# Reshaping a minibinder against a bacterial 4,5-dioxygenase

The starting design is a 65-residue helical minibinder that rests its first and third helices against its target, a bacterial 4,5-dioxygenase. Nothing here is measured at the bench: the structures and all effects on binding are a model's predictions.

Target sequence: MQEFLVVLPQTTAEYHAHVYFDPATRPAAAWLREELERRFPVRMGRWREQPVGPHSKPMYQVAFGPELFGQVVPFLMLNRQGLDILIHPESGLGHADDHAVRCAWLGDKLPLDIAFLERIDAGELPA

Starting binder: SAAVEAAARRIFKQIAKQPYSEEQLERLVDETLAEYGITDPADQAEVRRLGRRGREVMRYLFDPR

Structure prediction before any mutation:
Amino acid sequence: MQEFLVVLPQTTAEYHAHVYFDPATRPAAAWLREELERRFPVRMGRWREQPVGPHSKPMYQVAFGPELFGQVVPFLMLNRQGLDILIHPESGLGHADDHAVRCAWLGDKLPLDIAFLERIDAGELPA
Amino acid sequence: SAAVEAAARRIFKQIAKQPYSEEQLERLVDETLAEYGITDPADQAEVRRLGRRGREVMRYLFDPR
């Protein structure tokens, strides 16, 4: 008994891109960060120089509205400088699936701590 | 106590859905304490601490504005 159900994109108010780097590629990540901020009204997250939350490498988050999707995403595609980038909606339907299922990767798909996100989705309070 | 844990879990489920400011969090905590009948000052303080901790954890997903 399988039924495919539609989720319309209009319910997504924000998208996140995560730009991953390491010490060798941090200069490329810094360049891309500056270019994004200069060109688009994104909300730029902090430099995360160590793995945090579900992320297995240093990264920064770029948050942007759906109206910018068609500008920001092609810019990232054309200017990624070899960096790996995760793009996902903040769908409201669950953080784990937003990162593992309802997502797109530019470059290599990196491992993420999906179990951490499953705990958040289940309402498990951190110690 | 079971009431403290239940209240904290309810708060965390709400703040995991969307970003909450400190003011919005404190309002949610006040409402939840009232809903669960938590009047002991030590228990109230623990719920507030857990709420603030939960908000800090969510910054890994929403990041500061």

On helix 1, binder F12 lies across target I120 and G123 through P126, while the backbone of binder A16 hydrogen-bonds to target H95. Helix 3 sets V57, M58, L61 and F62 against a largely nonpolar patch around target H95, F116, L117 and I120. Just beyond, binder D63 forms a salt bridge with target R48.

Each design below is built on the best one so far, the baseline, and compared with it.

## What do L61M and D63G do?

Computed binding goes up. The binder shifts, and position 61 on helix 3 trades target P54, H95, L117, I120 and a backbone bond to Q61 for target V52, F116 and P126. Glycine in the following loop gives up the salt bridge to target R48, but its flexibility may let the binder resettle. Both swaps enter the baseline.

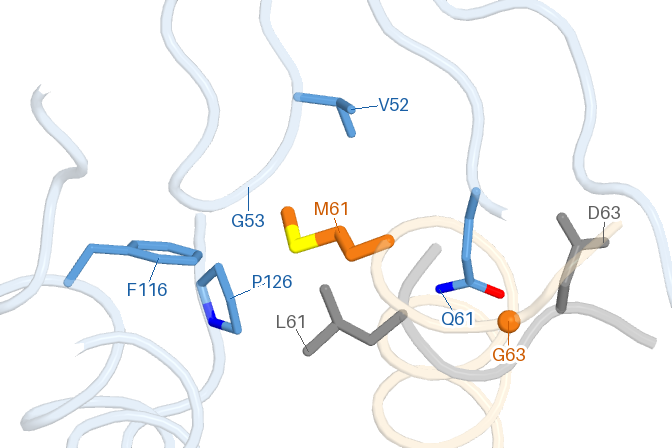
L61M and D63G near target V52, F116 and P126, with the old binder laid onto the new pose; old side chains are gray, new ones orange and target residues blue. Only one of the repeated predictions is pictured each time, with dashes for its possible hydrogen bonds; the text goes by what most predictions agree on, which may be fewer bonds.

## How do F12W, A16K and F62N fare?

This design badly underperforms in silico, and the model cannot place it reliably. In the baseline, binder F12 covers target I120 and the loop after it, A16 bonds to target H95, and F62 leans on target H95 and L117. Added bulk on helix 1 or the lost ring on helix 3 could be responsible.

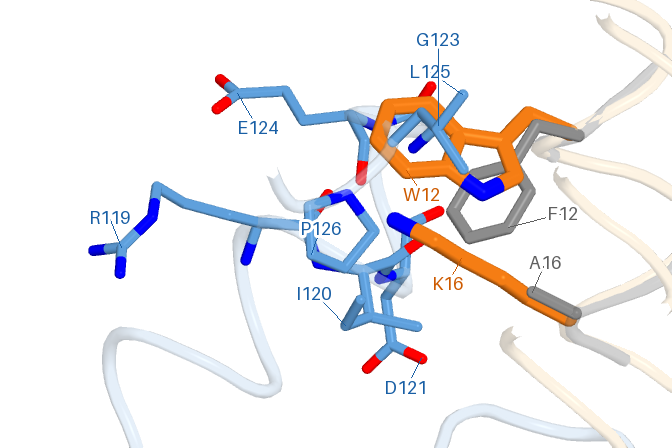
F12W and A16K laid onto the earlier pose, beside target I120, G123 and L125.

## What about A16M, F62P and G63K?

The trio is predicted to be strongly deleterious. No trustworthy pose emerges to explain why. Proline removes the ring that meets target H95 and L117 and may distort the end of helix 3, while the other swaps put long side chains where very small residues sit.

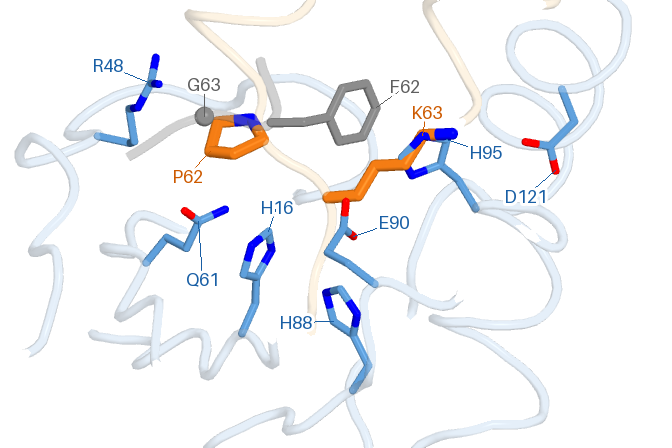
F62P and G63K laid onto the earlier pose, near target R48, Q61 and H95.

## Where do M61Q and G63W lead?

Computed binding drops sharply, and the binder's placement becomes uncertain. Glutamine puts a polar amide where methionine touches nonpolar target V52, F116 and P126, and tryptophan replaces the flexible loop glycine. Either could be costly.

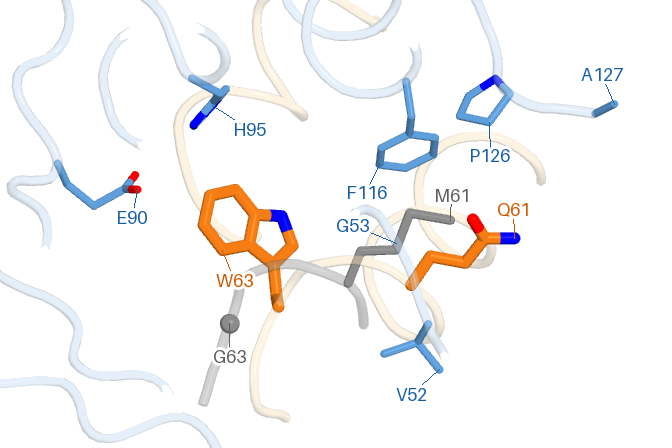
M61Q and G63W with target V52, H95, F116 and P126.

## Do F12L, K17R and R65E make a difference?

Together they are predicted to be about neutral, so the baseline stays. Binder L12 keeps target G123 and L125 but reaches less of the surface than phenylalanine. Position 17 still only grazes target G92, and the binder's terminal E65 gains a backbone hydrogen bond to target R46. Gains and losses may cancel, or the ring at 12 may be dispensable.

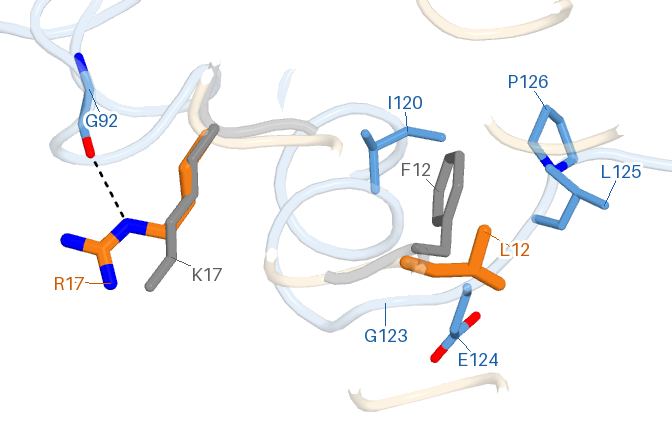
F12L and K17R beside target G92, G123 and L125.

## What happens with Y20M, Y60L and P64Q?

The result is expected to be a much weaker binder, with no dependable pose. Baseline Y60 lies against target R46 and V52, and binder P64 rests on target R43, so the swaps may disturb that edge of the interface. Binder Y20, in a loop, has no lasting target contact, though it could matter to the fold.

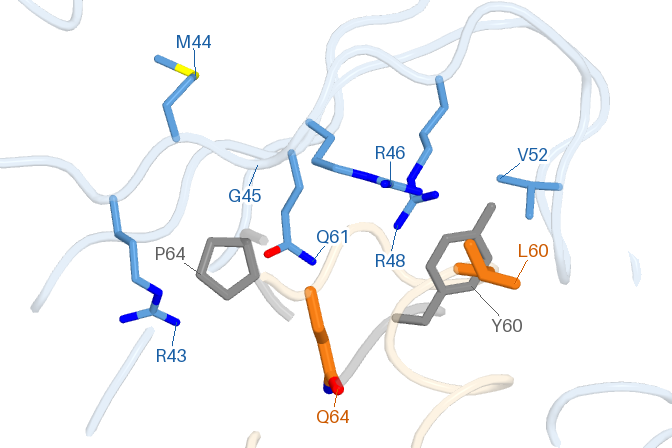
Y60L and P64Q near target R43, R46, R48 and V52.

## How does the binder take L50F and G63I?

These swaps are predicted to be highly deleterious, and no convincing complex forms. Both sites are peripheral in the baseline: L50 on helix 3 brushes target L125, and G63 brushes target R48 and Q61. Every bulky replacement for G63 so far comes with a steep fall, hinting that the loop needs room or flexibility.

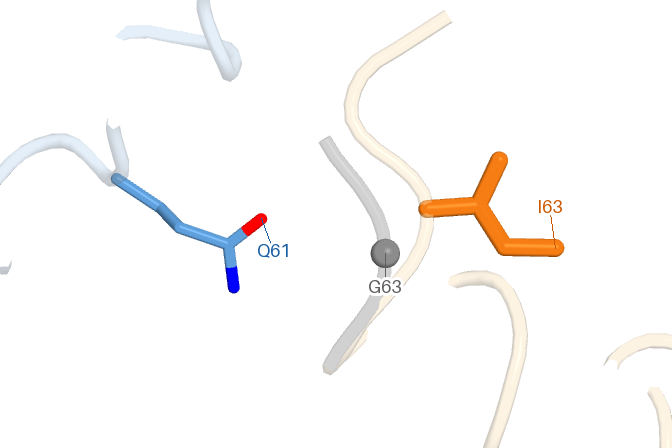
G63I beside target Q61.

## What comes of M58L and F62L?

The design underperforms the baseline in silico. On helix 3, L58 keeps target I120 but loses H95, while L62 keeps target H95 but loses L117. Binder P64 also leaves target R43. Leucine is still hydrophobic, which suggests that reach and shape count on this patch too.

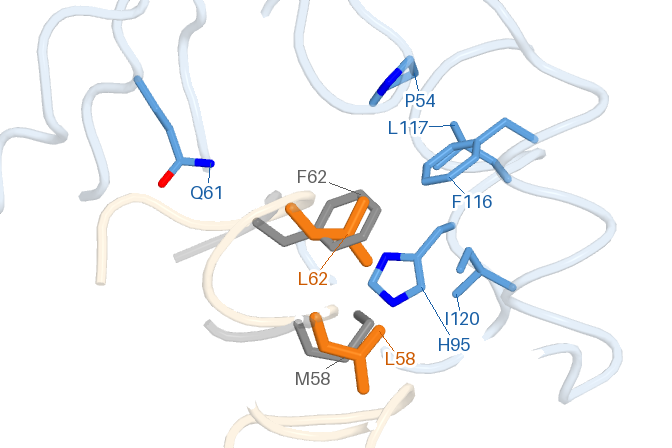
M58L and F62L against target H95, L117 and I120.

## What follows from K17A, Y60D and M61L?

This combination is predicted to be beneficial. Where tyrosine lies against target R46 and V52, binder D60 forms salt bridges with target R46 and R48, retaining the backbone bond to R48. Back as leucine, position 61 keeps only target F116, and position 17 still skims target G92. Pairing an acid with the arginines is the likeliest explanation, though it is not tested alone. All three swaps carry forward.

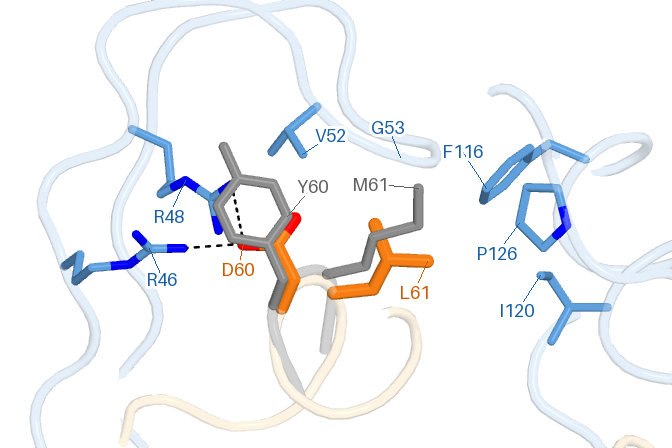
Y60D and M61L with target R46, R48, V52 and F116.

## How do K13N and F62R play out?

Computed binding goes down. Arginine at 62 abandons target H95 and L117 and makes only glancing contact with target E14, H16 and Q61. The binder moves, and its A16 loses the bond to target H95. Position 13 on helix 1 hardly engages either way, so exchanging the ring for a charge seems the larger problem.

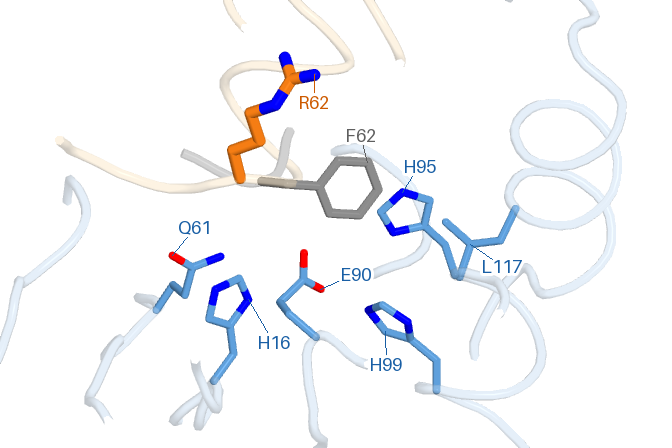
F62R among target H16, Q61, H95 and L117.

## Do K13R and D60E matter?

Although both preserve charge, the pair is predicted to be deleterious. Binder E60 keeps the salt bridges to target R46 and R48, and binder R13 stays at the fringe of target D121 through G123. The contacts do not explain the decline.

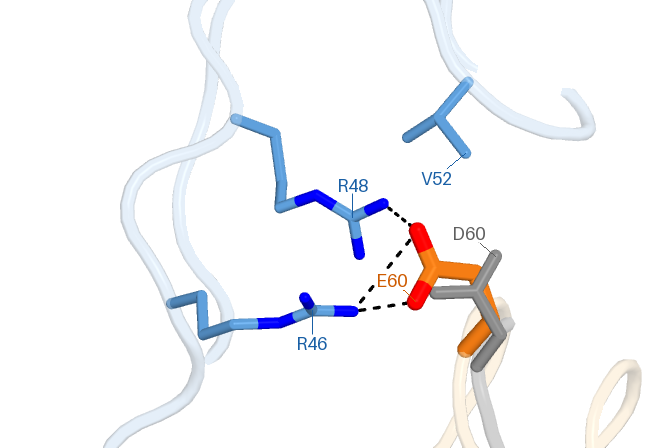
D60E beside target R46, R48 and V52.

## What is the effect of R9Y and R65L?

The design underperforms by a wide margin in silico. Yet tyrosine on helix 1, like arginine, bonds to the backbone of target A122 and touches G123. Binder L65 exchanges a faint contact with target R43 for a backbone bond to target R46. Nothing in these contacts accounts for so large a loss.

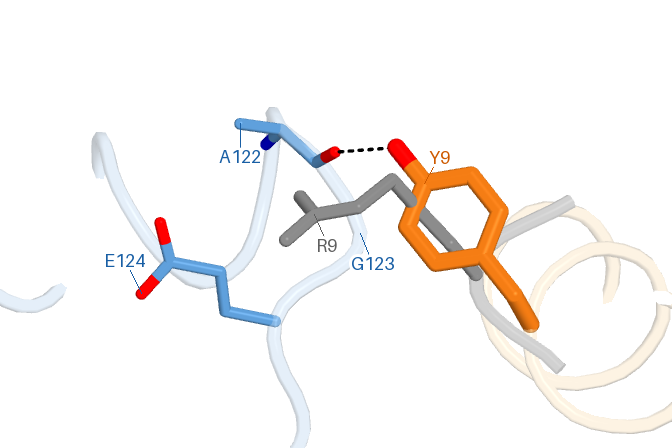
R9Y next to target A122, G123 and E124.

## And F62A with P64E?

A far weaker binder is expected. Alanine cannot fill the ring's place on target H95 and L117, and binder E64 leaves target R43 for a passing touch of R46. The pose shifts, pulling binder R9 off target A122 and G123. The result fits an anchoring role for F62, although the lost proline may contribute.

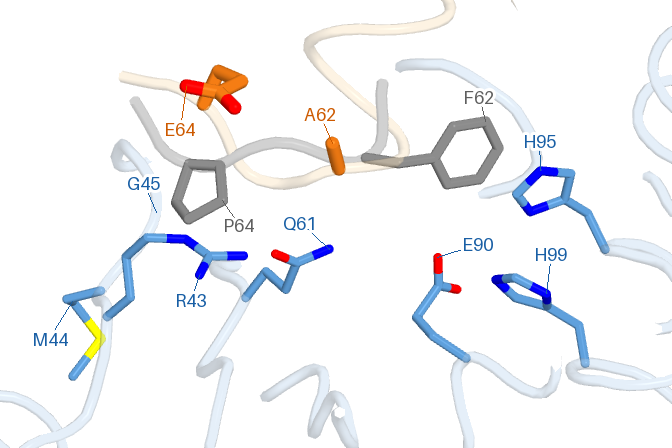
F62A and P64E near target R43, Q61 and H95.

## What if R9Y comes with P64D?

Computed binding falls steeply. Binder D64 trades target R43 for a salt bridge and a hydrogen bond with target R46. However, binder Y9 lacks the bond to target A122, D60 loses its backbone bond to target R48, and helix 3 loses contacts with target L125. The new charge pair apparently does not make up for the rest.

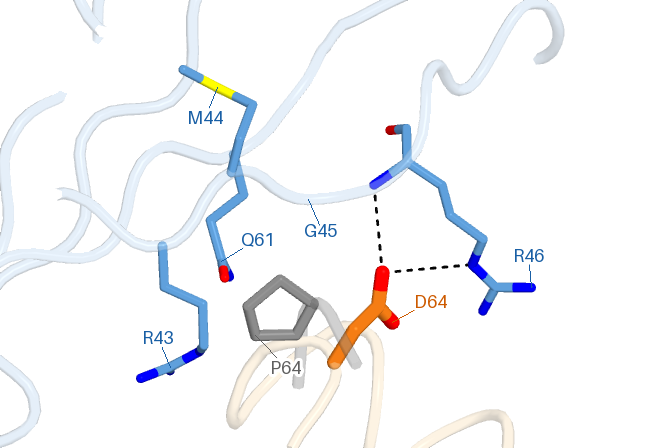
P64D alongside target R43, G45 and R46.

## How do R9K and F12Y compare?

This design outperforms in silico and becomes the baseline. Binder K9 keeps target G123 but drops the bond to A122, and the ring at 12 narrows its contacts to target G123 and L125. Meanwhile, binder K13 settles onto target A122 and G123, and binder L61 reaches target I120. That reseating may help, but the contacts offer no clear cause.

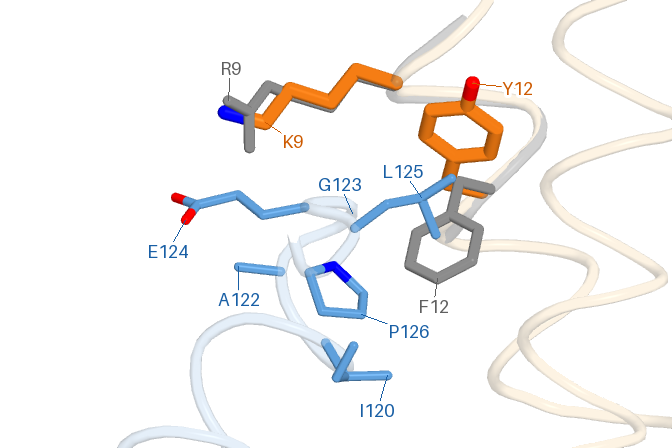
R9K and F12Y by target A122, G123 and L125.

## What do M58V and D60E bring?

They are predicted to be severely deleterious. The shorter valine loses target I120 and only brushes L125, while binder E60 keeps the salt bridges to target R46 and R48. Lost packing and valine's poor fit in helices are plausible causes, but D60E now appears in two losing designs and may share the blame.

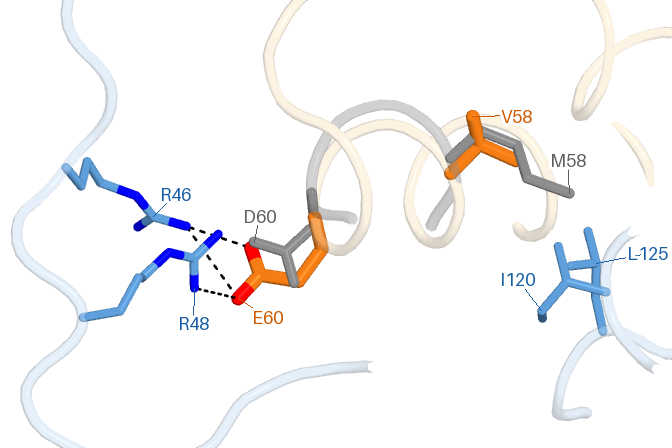
M58V and D60E with target R46, R48, I120 and L125.

## The design with R9K, F12Y, K17A, Y60D and D63G

The best design overall carries these five swaps, with position 61 back at its original leucine. It is expected to be a far stronger binder than the start, and its interface is modelled with confidence.

Final binder: SAAVEAAAKRIYKQIAAQPYSEEQLERLVDETLAEYGITDPADQAEVRRLGRRGREVMRDLFGPR

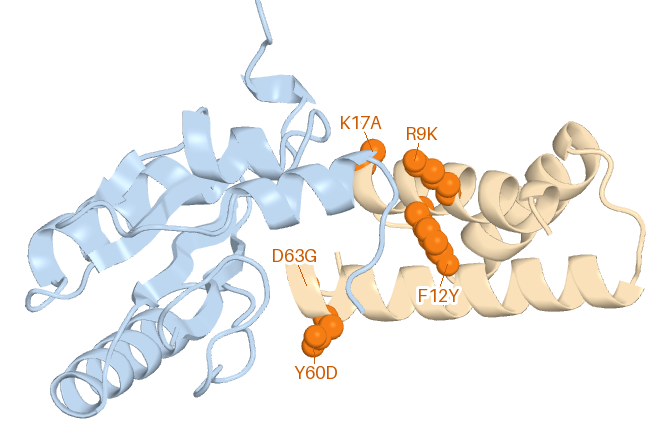
The whole final complex, with the target pale blue, the binder pale orange and side chains that differ from the start as orange spheres.

## What this target wants

Because the swaps always come in groups, lessons about single positions are inferences. The predictions favor a hydrophobic face on helix 3: V57 on target L125 and P126, M58 on target I120, leucine or methionine at 61 on target F116, and F62 on target H95, L117 and I120. Beside it, they favor aspartate at 60 facing target R46 and R48, with glycine at 63 and proline at 64 in the loop.

On helix 1, they favor K9, Y12 and K13 along target A122, G123 and L125, with a small A16 offering its backbone to target H95. Phenylalanine and leucine also appear tolerated at 12.

The predictions argue against replacing binder F62 or P64, and against branched residues at 58, glutamate at 60, bulk at 63 and tyrosine at 9.